The starting design was a 120-residue nanobody (VHH) seated against a largely helical face of an acyl carrier protein from Streptomyces. The structures and binding effects described here all come from computation, not measurement, and may be mistaken.

Target sequence: MDACVDAARHVQDVLMQHFGIDPQSVPADTPLHQLRMDSLALEELRVIIEERMAIDLDDVHLTSRHTLAQLIDLVGIKAAM

Starting nanobody: QVQLVESGGGLVQAGGSLRLSCAASGFTFRIFVFNWFRRAPGKEREFVAAISLELGLEFYTDSVQGRFTISRDHAKNTVSLQMNSLRPEDTAVYYCAALAREDFQYTHYWGQGTRVTVSA

Backbone model:
Amino acid sequence: MDACVDAARHVQDVLMQHFGIDPQSVPADTPLHQLRMDSLALEELRVIIEERMAIDLDDVHLTSRHTLAQLIDLVGIKAAM
Amino acid sequence: QVQLVESGGGLVQAGGSLRLSCAASGFTFRIFVFNWFRRAPGKEREFVAAISLELGLEFYTDSVQGRFTISRDHAKNTVSLQMNSLRPEDTAVYYCAALAREDFQYTHYWGQGTRVTVSA
Repeated sequence: MDACVDAARHVQDVLMQHFGIDPQSVPADTPLHQLRMDSLALEELRVIIEERMAIDLDDVHLTSRHTLAQLIDLVGIKAAM
Repeated sequence: QVQLVESGGGLVQAGGSLRLSCAASGFTFRIFVFNWFRRAPGKEREFVAAISLELGLEFYTDSVQGRFTISRDHAKNTVSLQMNSLRPEDTAVYYCAALAREDFQYTHYWGQGTRVTVSA
């Protein structure tokens, strides 16, 4: 199974299961703040992803202005490293 | 039909340079990430570099940082890997890959690879 494809699926699962956000209900270009993701929610999301996938997201500062696509890109790249 | 075609591999002496290219064609979906991976003889395939079109950022594995540069030519729909200060340890088959989205499905497409040999 491809690590980048698996990472994209895992991010979508985390959003749905832990935050109640259905990624398929919004365009991928949707900023995270439009999904009610404040700074505390983003930090929680980051920790969950890092733990589940054993990756380090520290070198890119995620903010609520980033989009769903940007989040998935980052996680996929880090999972492949 | 989706296709990634690598070129630019070859034999080069240590300390030399090569520029790999990857031409993408047949994509009807937006490509979000281009990657380069490599597989050295007797080793597992490893990540080399990536460029995220959404983030506008480049990522490199530690062993190539400062020596390799990934870049994209939007007009030609190609991605390149400039490899400088090559070492024998860089000998591998190099693969281009692209991450694309169709609706809400992400697919990673792979090229067939181009061989790079770095002699001492």

Numbering runs sequentially along each chain and follows no antibody scheme. The interface centred on the target's C-terminal helix, where I77 was surrounded by the binder's V33, F47, A50 and F59. In CDR2, S52 hydrogen-bonded to target D73, E54 made a backbone hydrogen bond with target Q70, and L55, L57 and F59 covered a hydrophobic patch around target V60 and L74. CDR3 reached beyond this helix, placing F104 on target P23 and Q24, Y106 on target A8 and I72, and H108 near the target's N-terminus. This design was the first reference, the best so far against which a trial was judged.

Trial 1 made the mutation H108→A, and predicted affinity was essentially unchanged. The histidine had hydrogen-bonded to target D2 and rested against C4, whereas alanine only grazed target V5. Those contacts at the edge of the site apparently contributed little, and the starting design remained the reference.

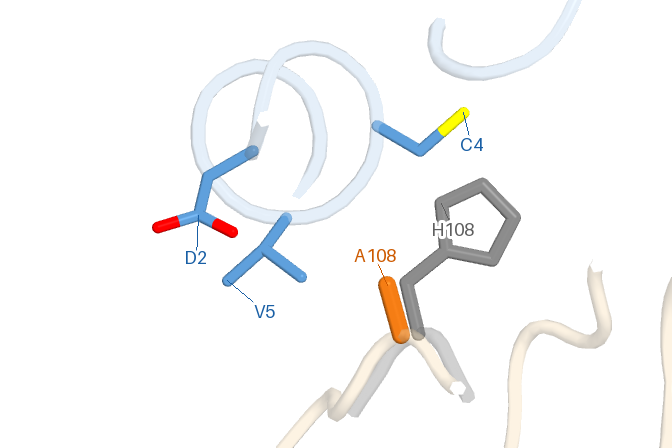
H108→A beside target D2, C4 and V5, with the old side chain in gray, the new one in orange and target residues in blue. Dashes in these pictures mark polar contacts in a single prediction; the text follows the consensus of the predictions, so the two can differ.

Trial 2 combined R30→S in CDR1 with E58→T in CDR2 and gave a comparable predicted binder. R30 had only brushed target D29, serine made no lasting contact, and neither residue at 58 engaged the target. Binder F104 picked up target Q12 and I72 without evident benefit, and neither mutation was kept.

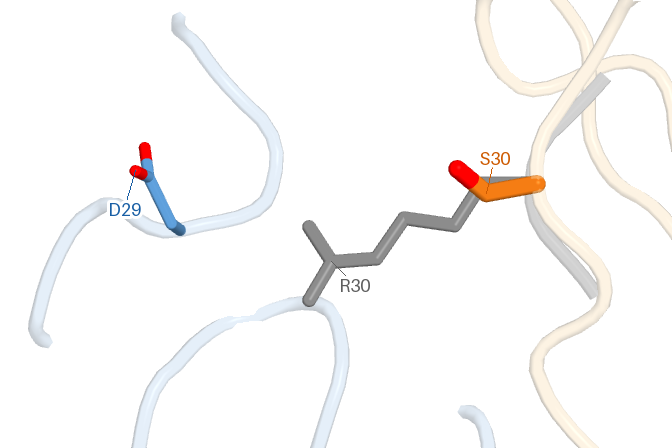
R30→S near target D29.

With L57→T and H108→V in trial 3, predicted affinity fell. The shorter, more polar threonine lost leucine's contact with target V60, and valine exchanged target D2 and C4 for M1. CDR2 also lost its hydrogen bonds to target D73 and Q70. Since alanine had been tolerated at 108, the disturbance of CDR2 is the likelier cause, though the pair was not separated. Both were discarded.

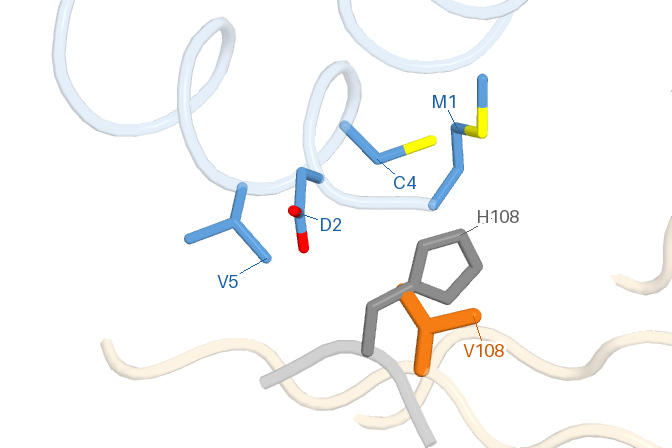
H108→V with target M1, D2, C4 and V5.

Trial 4, V33→S in CDR1, produced a better predicted binder. Valine had touched target D73 and I77, and serine kept only I77. Around it, binder F32 settled against both residues and L99 reached I77, while S52 lost its hydrogen bond and F47 and A50 gave up some packing. The smaller side chain may have let its neighbours approach the helix more comfortably. This design became the reference.

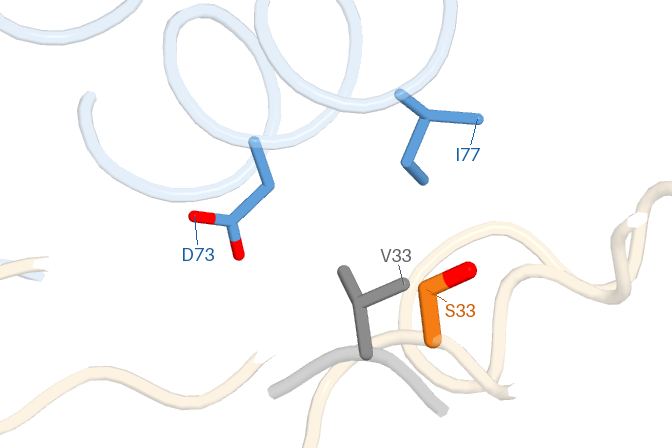
V33→S against target D73 and I77.

In trial 5, F59→M and Y106→N lowered predicted affinity. F59 had spanned target D59, V60, I77, K78 and M81, of which methionine retained only K78 and M81. Y106 had lain across target V5, A8 and I72 and hydrogen-bonded to D73, whereas asparagine reached only target C4. Either loss of a broad aromatic surface could account for the result, and the reference kept both rings.

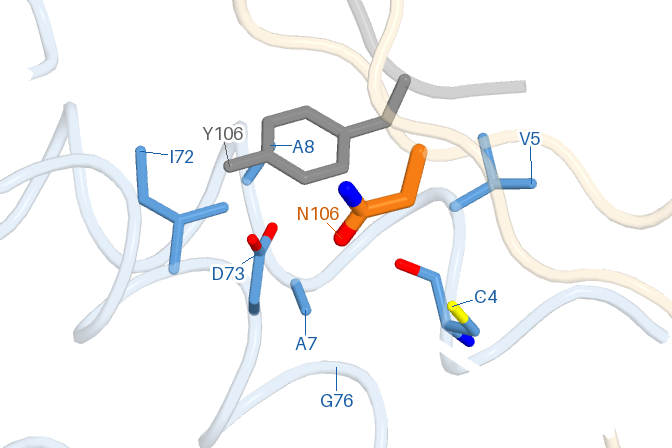
Y106→N among target C4, V5, A8, I72 and D73.

Trial 6 paired F32→Y with L55→H, and predicted affinity fell sharply. F32 had rested on target D73 and I77, and L55 on target Q70 and L74. The variant could not be placed reliably, so there were no new contacts to interpret. A polar imidazole may suit the surface at L74 poorly, but the added hydroxyl at 32 could also be responsible. Neither went forward.

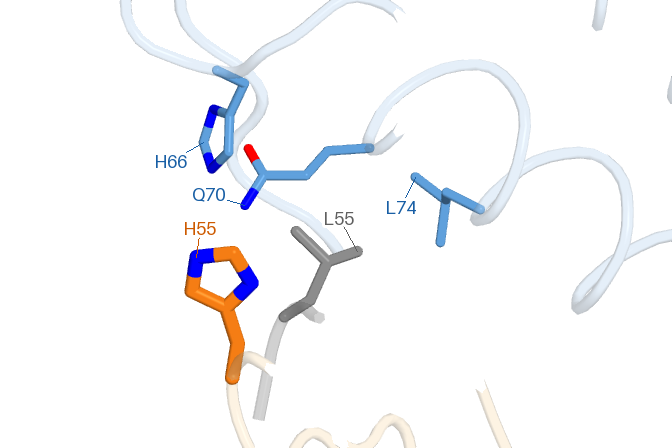
L55→H near target H66, Q70 and L74, with the variant superimposed on the earlier design's pose.

F59→D and Y106→K, in trial 7, made a much poorer predicted binder. No dependable binding mode emerged here either. Both mutations put a charge where a ring had covered largely nonpolar surface, around target V60 and I77 for F59 and target A8 and I72 for Y106. The cost of stripping water from those charges is a plausible explanation, and the reference stood.

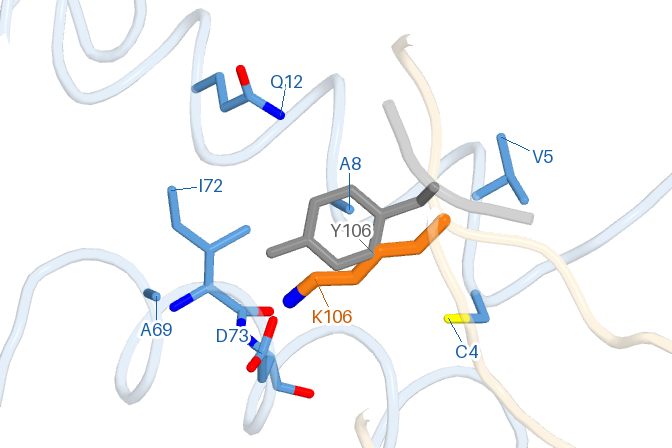
Y106→K near target V5, A8, I72 and D73, with the variant overlaid on the earlier design's pose.

Trial 8 introduced F104→S in CDR3, and predicted affinity rose. The phenylalanine had contacted target Q12, P23, A28, L68, A69 and I72, while serine touched only Q24. The binder shifted, however: R30 formed a salt bridge with target D29, and S33 traded its contact with target I77 for a hydrogen bond to D73. Despite its extensive packing, the ring may have held the nanobody in a less favourable position. The new reference carried S33 and S104.

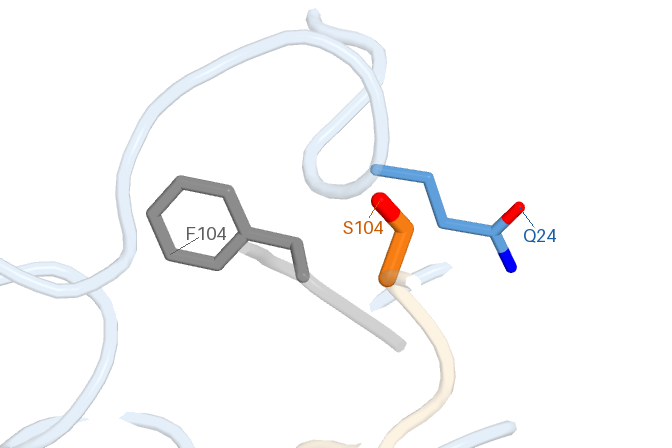
F104→S beside target Q24, with the old binder superimposed on the new pose.

Trial 9 brought together L99→I and Y106→N, and the result was a poorer predicted binder. Isoleucine lost the contact of L99 with target D73, and asparagine only skimmed the surface, where tyrosine had leaned on target Q12 and I72. The pose moved, and binder R101 lost its hydrogen bonds to the target backbone. This again suggested a role for the ring at 106, without isolating it. The pair was dropped.

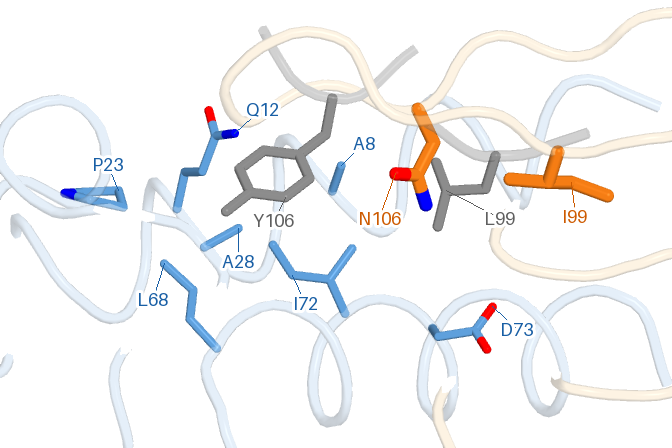
Y106→N and L99→I with target A8, Q12, I72 and D73.

After L55→F and Y106→V in trial 10, predicted affinity fell steeply. Phenylalanine kept target Q70 and L74 and added V60, L62 and H66, while valine left target Q12 and I72 for A69. The extra contacts, including a salt bridge from binder R101 to target D29, did not rescue the design. Crowding at 55, lost coverage at 106 or both may have outweighed them, and the reference was retained.

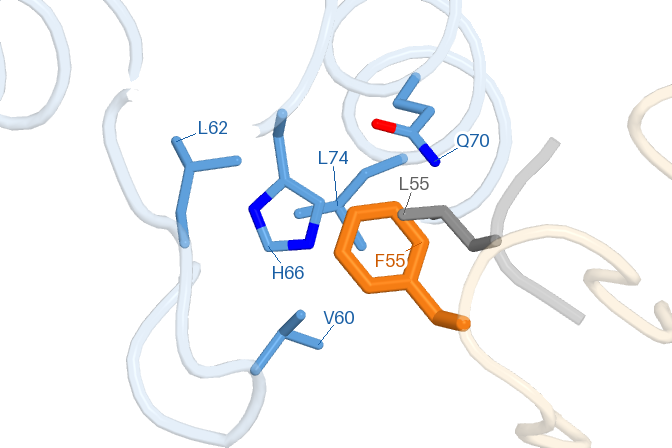
L55→F against target V60, L62, H66, Q70 and L74.

Trial 11, Q105→E in CDR3, left predicted affinity about where it was. Glutamine and glutamate are similar in shape, and each hydrogen-bonded to target Q24. The added charge seemed to matter little against this neutral partner, so Q105 stayed.

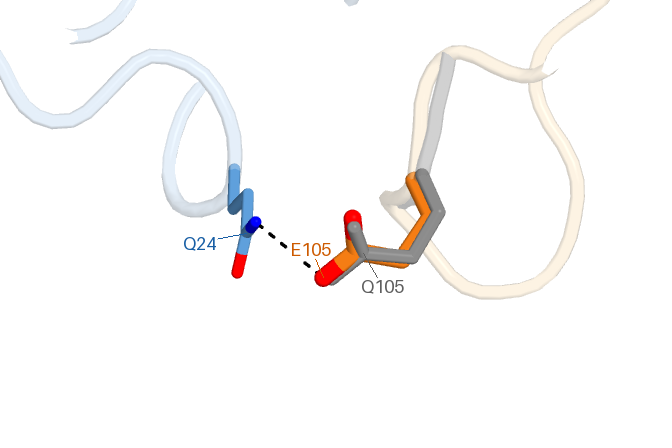
Q105→E next to target Q24.

Trial 12 changed CDR2 with E54→R and F59→L, giving a far poorer predicted binder. E54 had sat on target A69 and Q70, close to the like charge of D29, so arginine might have seemed a good match. Yet the variant had no trustworthy pose and was set aside. Arginine may have fitted badly, or leucine may have failed to replace the ring's coverage of target V60, L74, I77, K78 and M81.

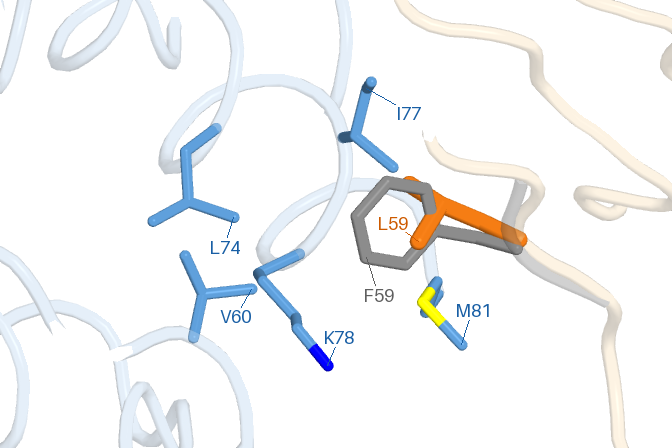
F59→L near target V60, L74, I77, K78 and M81, with the variant placed on the earlier design's pose.

The sole mutation in trial 13 was A50→V, and predicted affinity fell a long way. Both side chains touched target I77, but with valine the framework lost contacts, F47 with target I77 and F37 with target C4 and A80. The branched side chain probably acted as a wedge where there was room for little more than a methyl group. Alanine was kept.

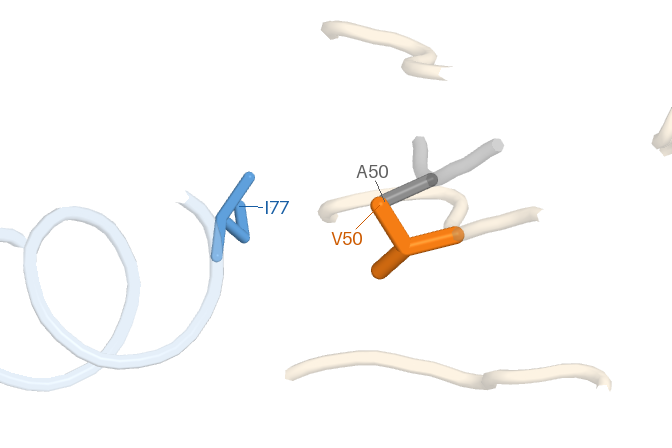
A50→V facing target I77.

Trial 14 tested S33→L with L55→I and yielded a much poorer predicted binder, whose position on the target was uncertain. Leucine cannot make the side-chain hydrogen bond that S33 had offered target D73, and its bulk runs against the earlier gain from shrinking this residue. Isoleucine's different branching might also have upset the fit at target Q70 and L74. Neither was adopted.

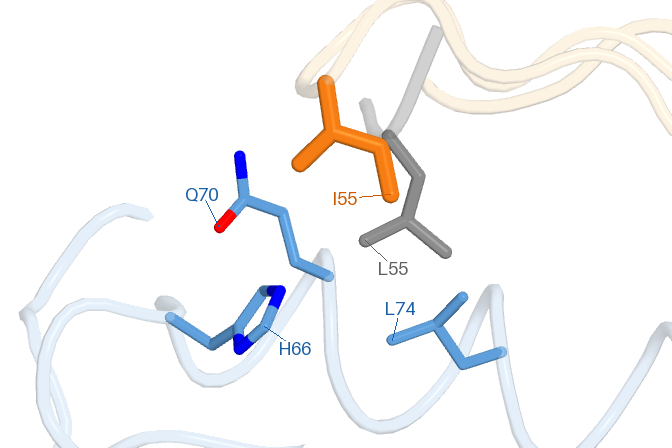
L55→I with target H66, Q70 and L74.

In trial 15, F32→L and R101→Y raised predicted affinity. Leucine stayed on target D73 but let go of A69. Tyrosine lay against target A28, replacing arginine's hydrogen bonds to the backbone of target Q24 and V26, and binder Y106 moved from target Q12 to A8. These exchanges do not clearly explain the gain. Both mutations joined S33 and S104 in the reference.

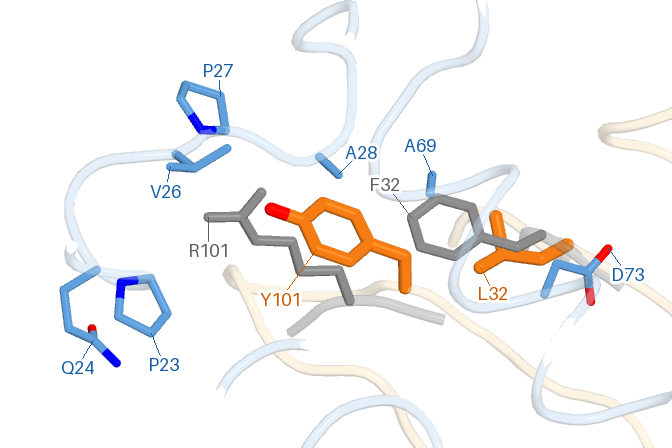
R101→Y and F32→L with target Q24, V26, A28, A69 and D73.

Trial 16 applied Y101→R and H108→L, and predicted affinity held roughly level. The restored arginine contacted target A28 as tyrosine had, and leucine touched target D2 and C4 where histidine had touched C4 and V5. Unless opposing effects cancelled, both positions were fairly permissive, which cautions against crediting the previous gain to Y101 alone. The reference did not change.

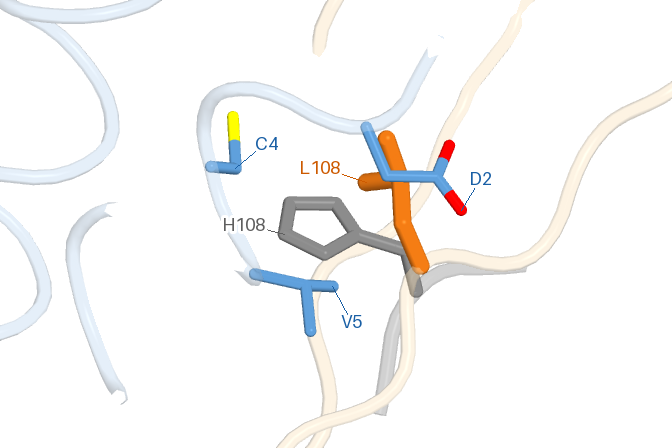
H108→L beside target D2, C4 and V5.

With L99→F and S104→Y, trial 17 gave a better predicted binder. Residue 99 left target D73 for C4, V5 and I72, a nonpolar patch well suited to a phenyl ring. S104 had by then lost any lasting contact, whereas tyrosine reached target Q24 and V26, and binder H108 regained its hydrogen bond to target D2. Either mutation could have supplied the gain. Y104 met different residues from the phenylalanine removed in trial 8, so a ring's value here may depend on where it lands. Both were carried forward.

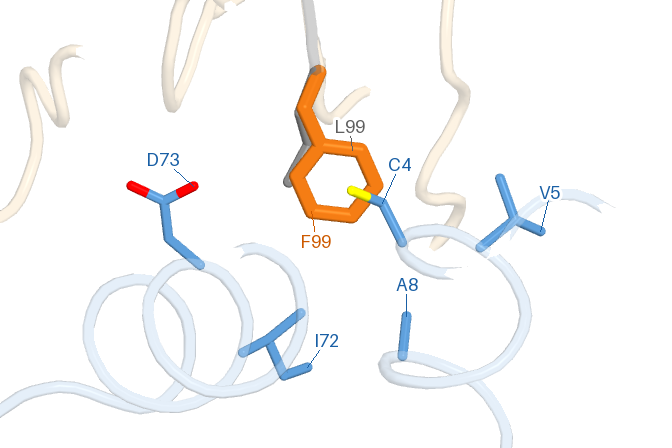
L99→F among target C4, V5, A8, I72 and D73.

Trial 18 made L32→H and F59→W, and predicted affinity fell. Histidine kept target D73 and added A69. Tryptophan hydrogen-bonded to target D59 and retained L74, I77 and M81, but lost V60 and K78. Binder L57 also came off target V60, and F99 off target I72. The new hydrogen bond may not have repaid this loss of hydrophobic packing, and the pair was not kept.

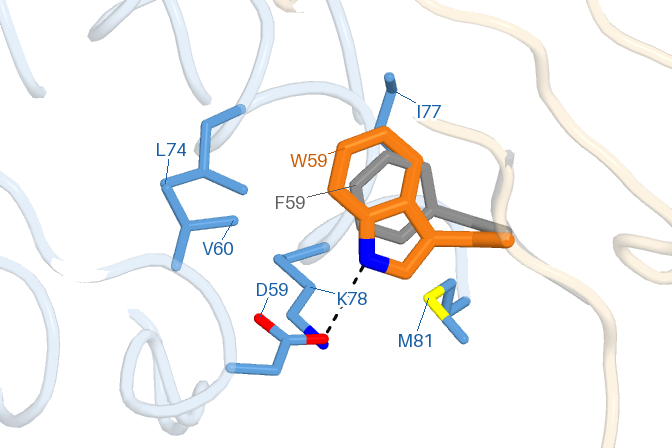
F59→W against target D59, V60, L74, I77, K78 and M81.

The best design overall came from trial 17 and differed from the start by F32→L, V33→S, L99→F, R101→Y and F104→Y. It was a far better predicted binder than the starting nanobody, with a confidently modelled interface.

Final nanobody: QVQLVESGGGLVQAGGSLRLSCAASGFTFRILSFNWFRRAPGKEREFVAAISLELGLEFYTDSVQGRFTISRDHAKNTVSLQMNSLRPEDTAVYYCAAFAYEDYQYTHYWGQGTRVTVSA

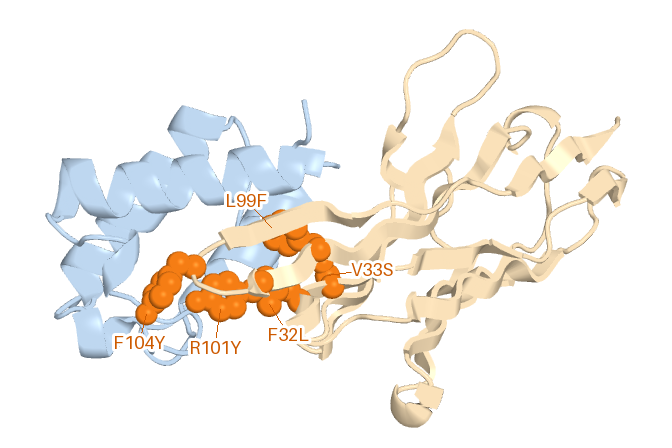
The whole final complex, with the target in pale blue, the binder in pale orange and side chains that differ from the start as orange spheres.

Taken together, the predictions favoured a close hydrophobic fit around target V60, L74, I77 and M81, supplied by binder F47, L55, L57 and F59, with a small alanine at 50. Beside this patch they favoured small polar side chains, S33 and S52, hydrogen-bonding to target D73, supported by the backbone hydrogen bond between binder E54 and target Q70 and the salt bridge from binder R30 to target D29. In CDR3, the preferred design laid aromatic rings at 99 and 106 over target C4, V5, A8 and I72. Binder positions 101, 105 and 108 appeared more forgiving, and the choice at 104 seemed to depend on the pose and its neighbours.

The clearest thing to avoid was extra bulk at binder position 50. Predicted affinity also fell with leucine at 33 and in every variant that replaced L55, F59 or Y106, although those mutations always came in pairs and their separate costs are unknown. Additional contacts were no guarantee of a gain, and the models appeared to favour side chains sized to let their neighbours stay seated on the target's C-terminal helix.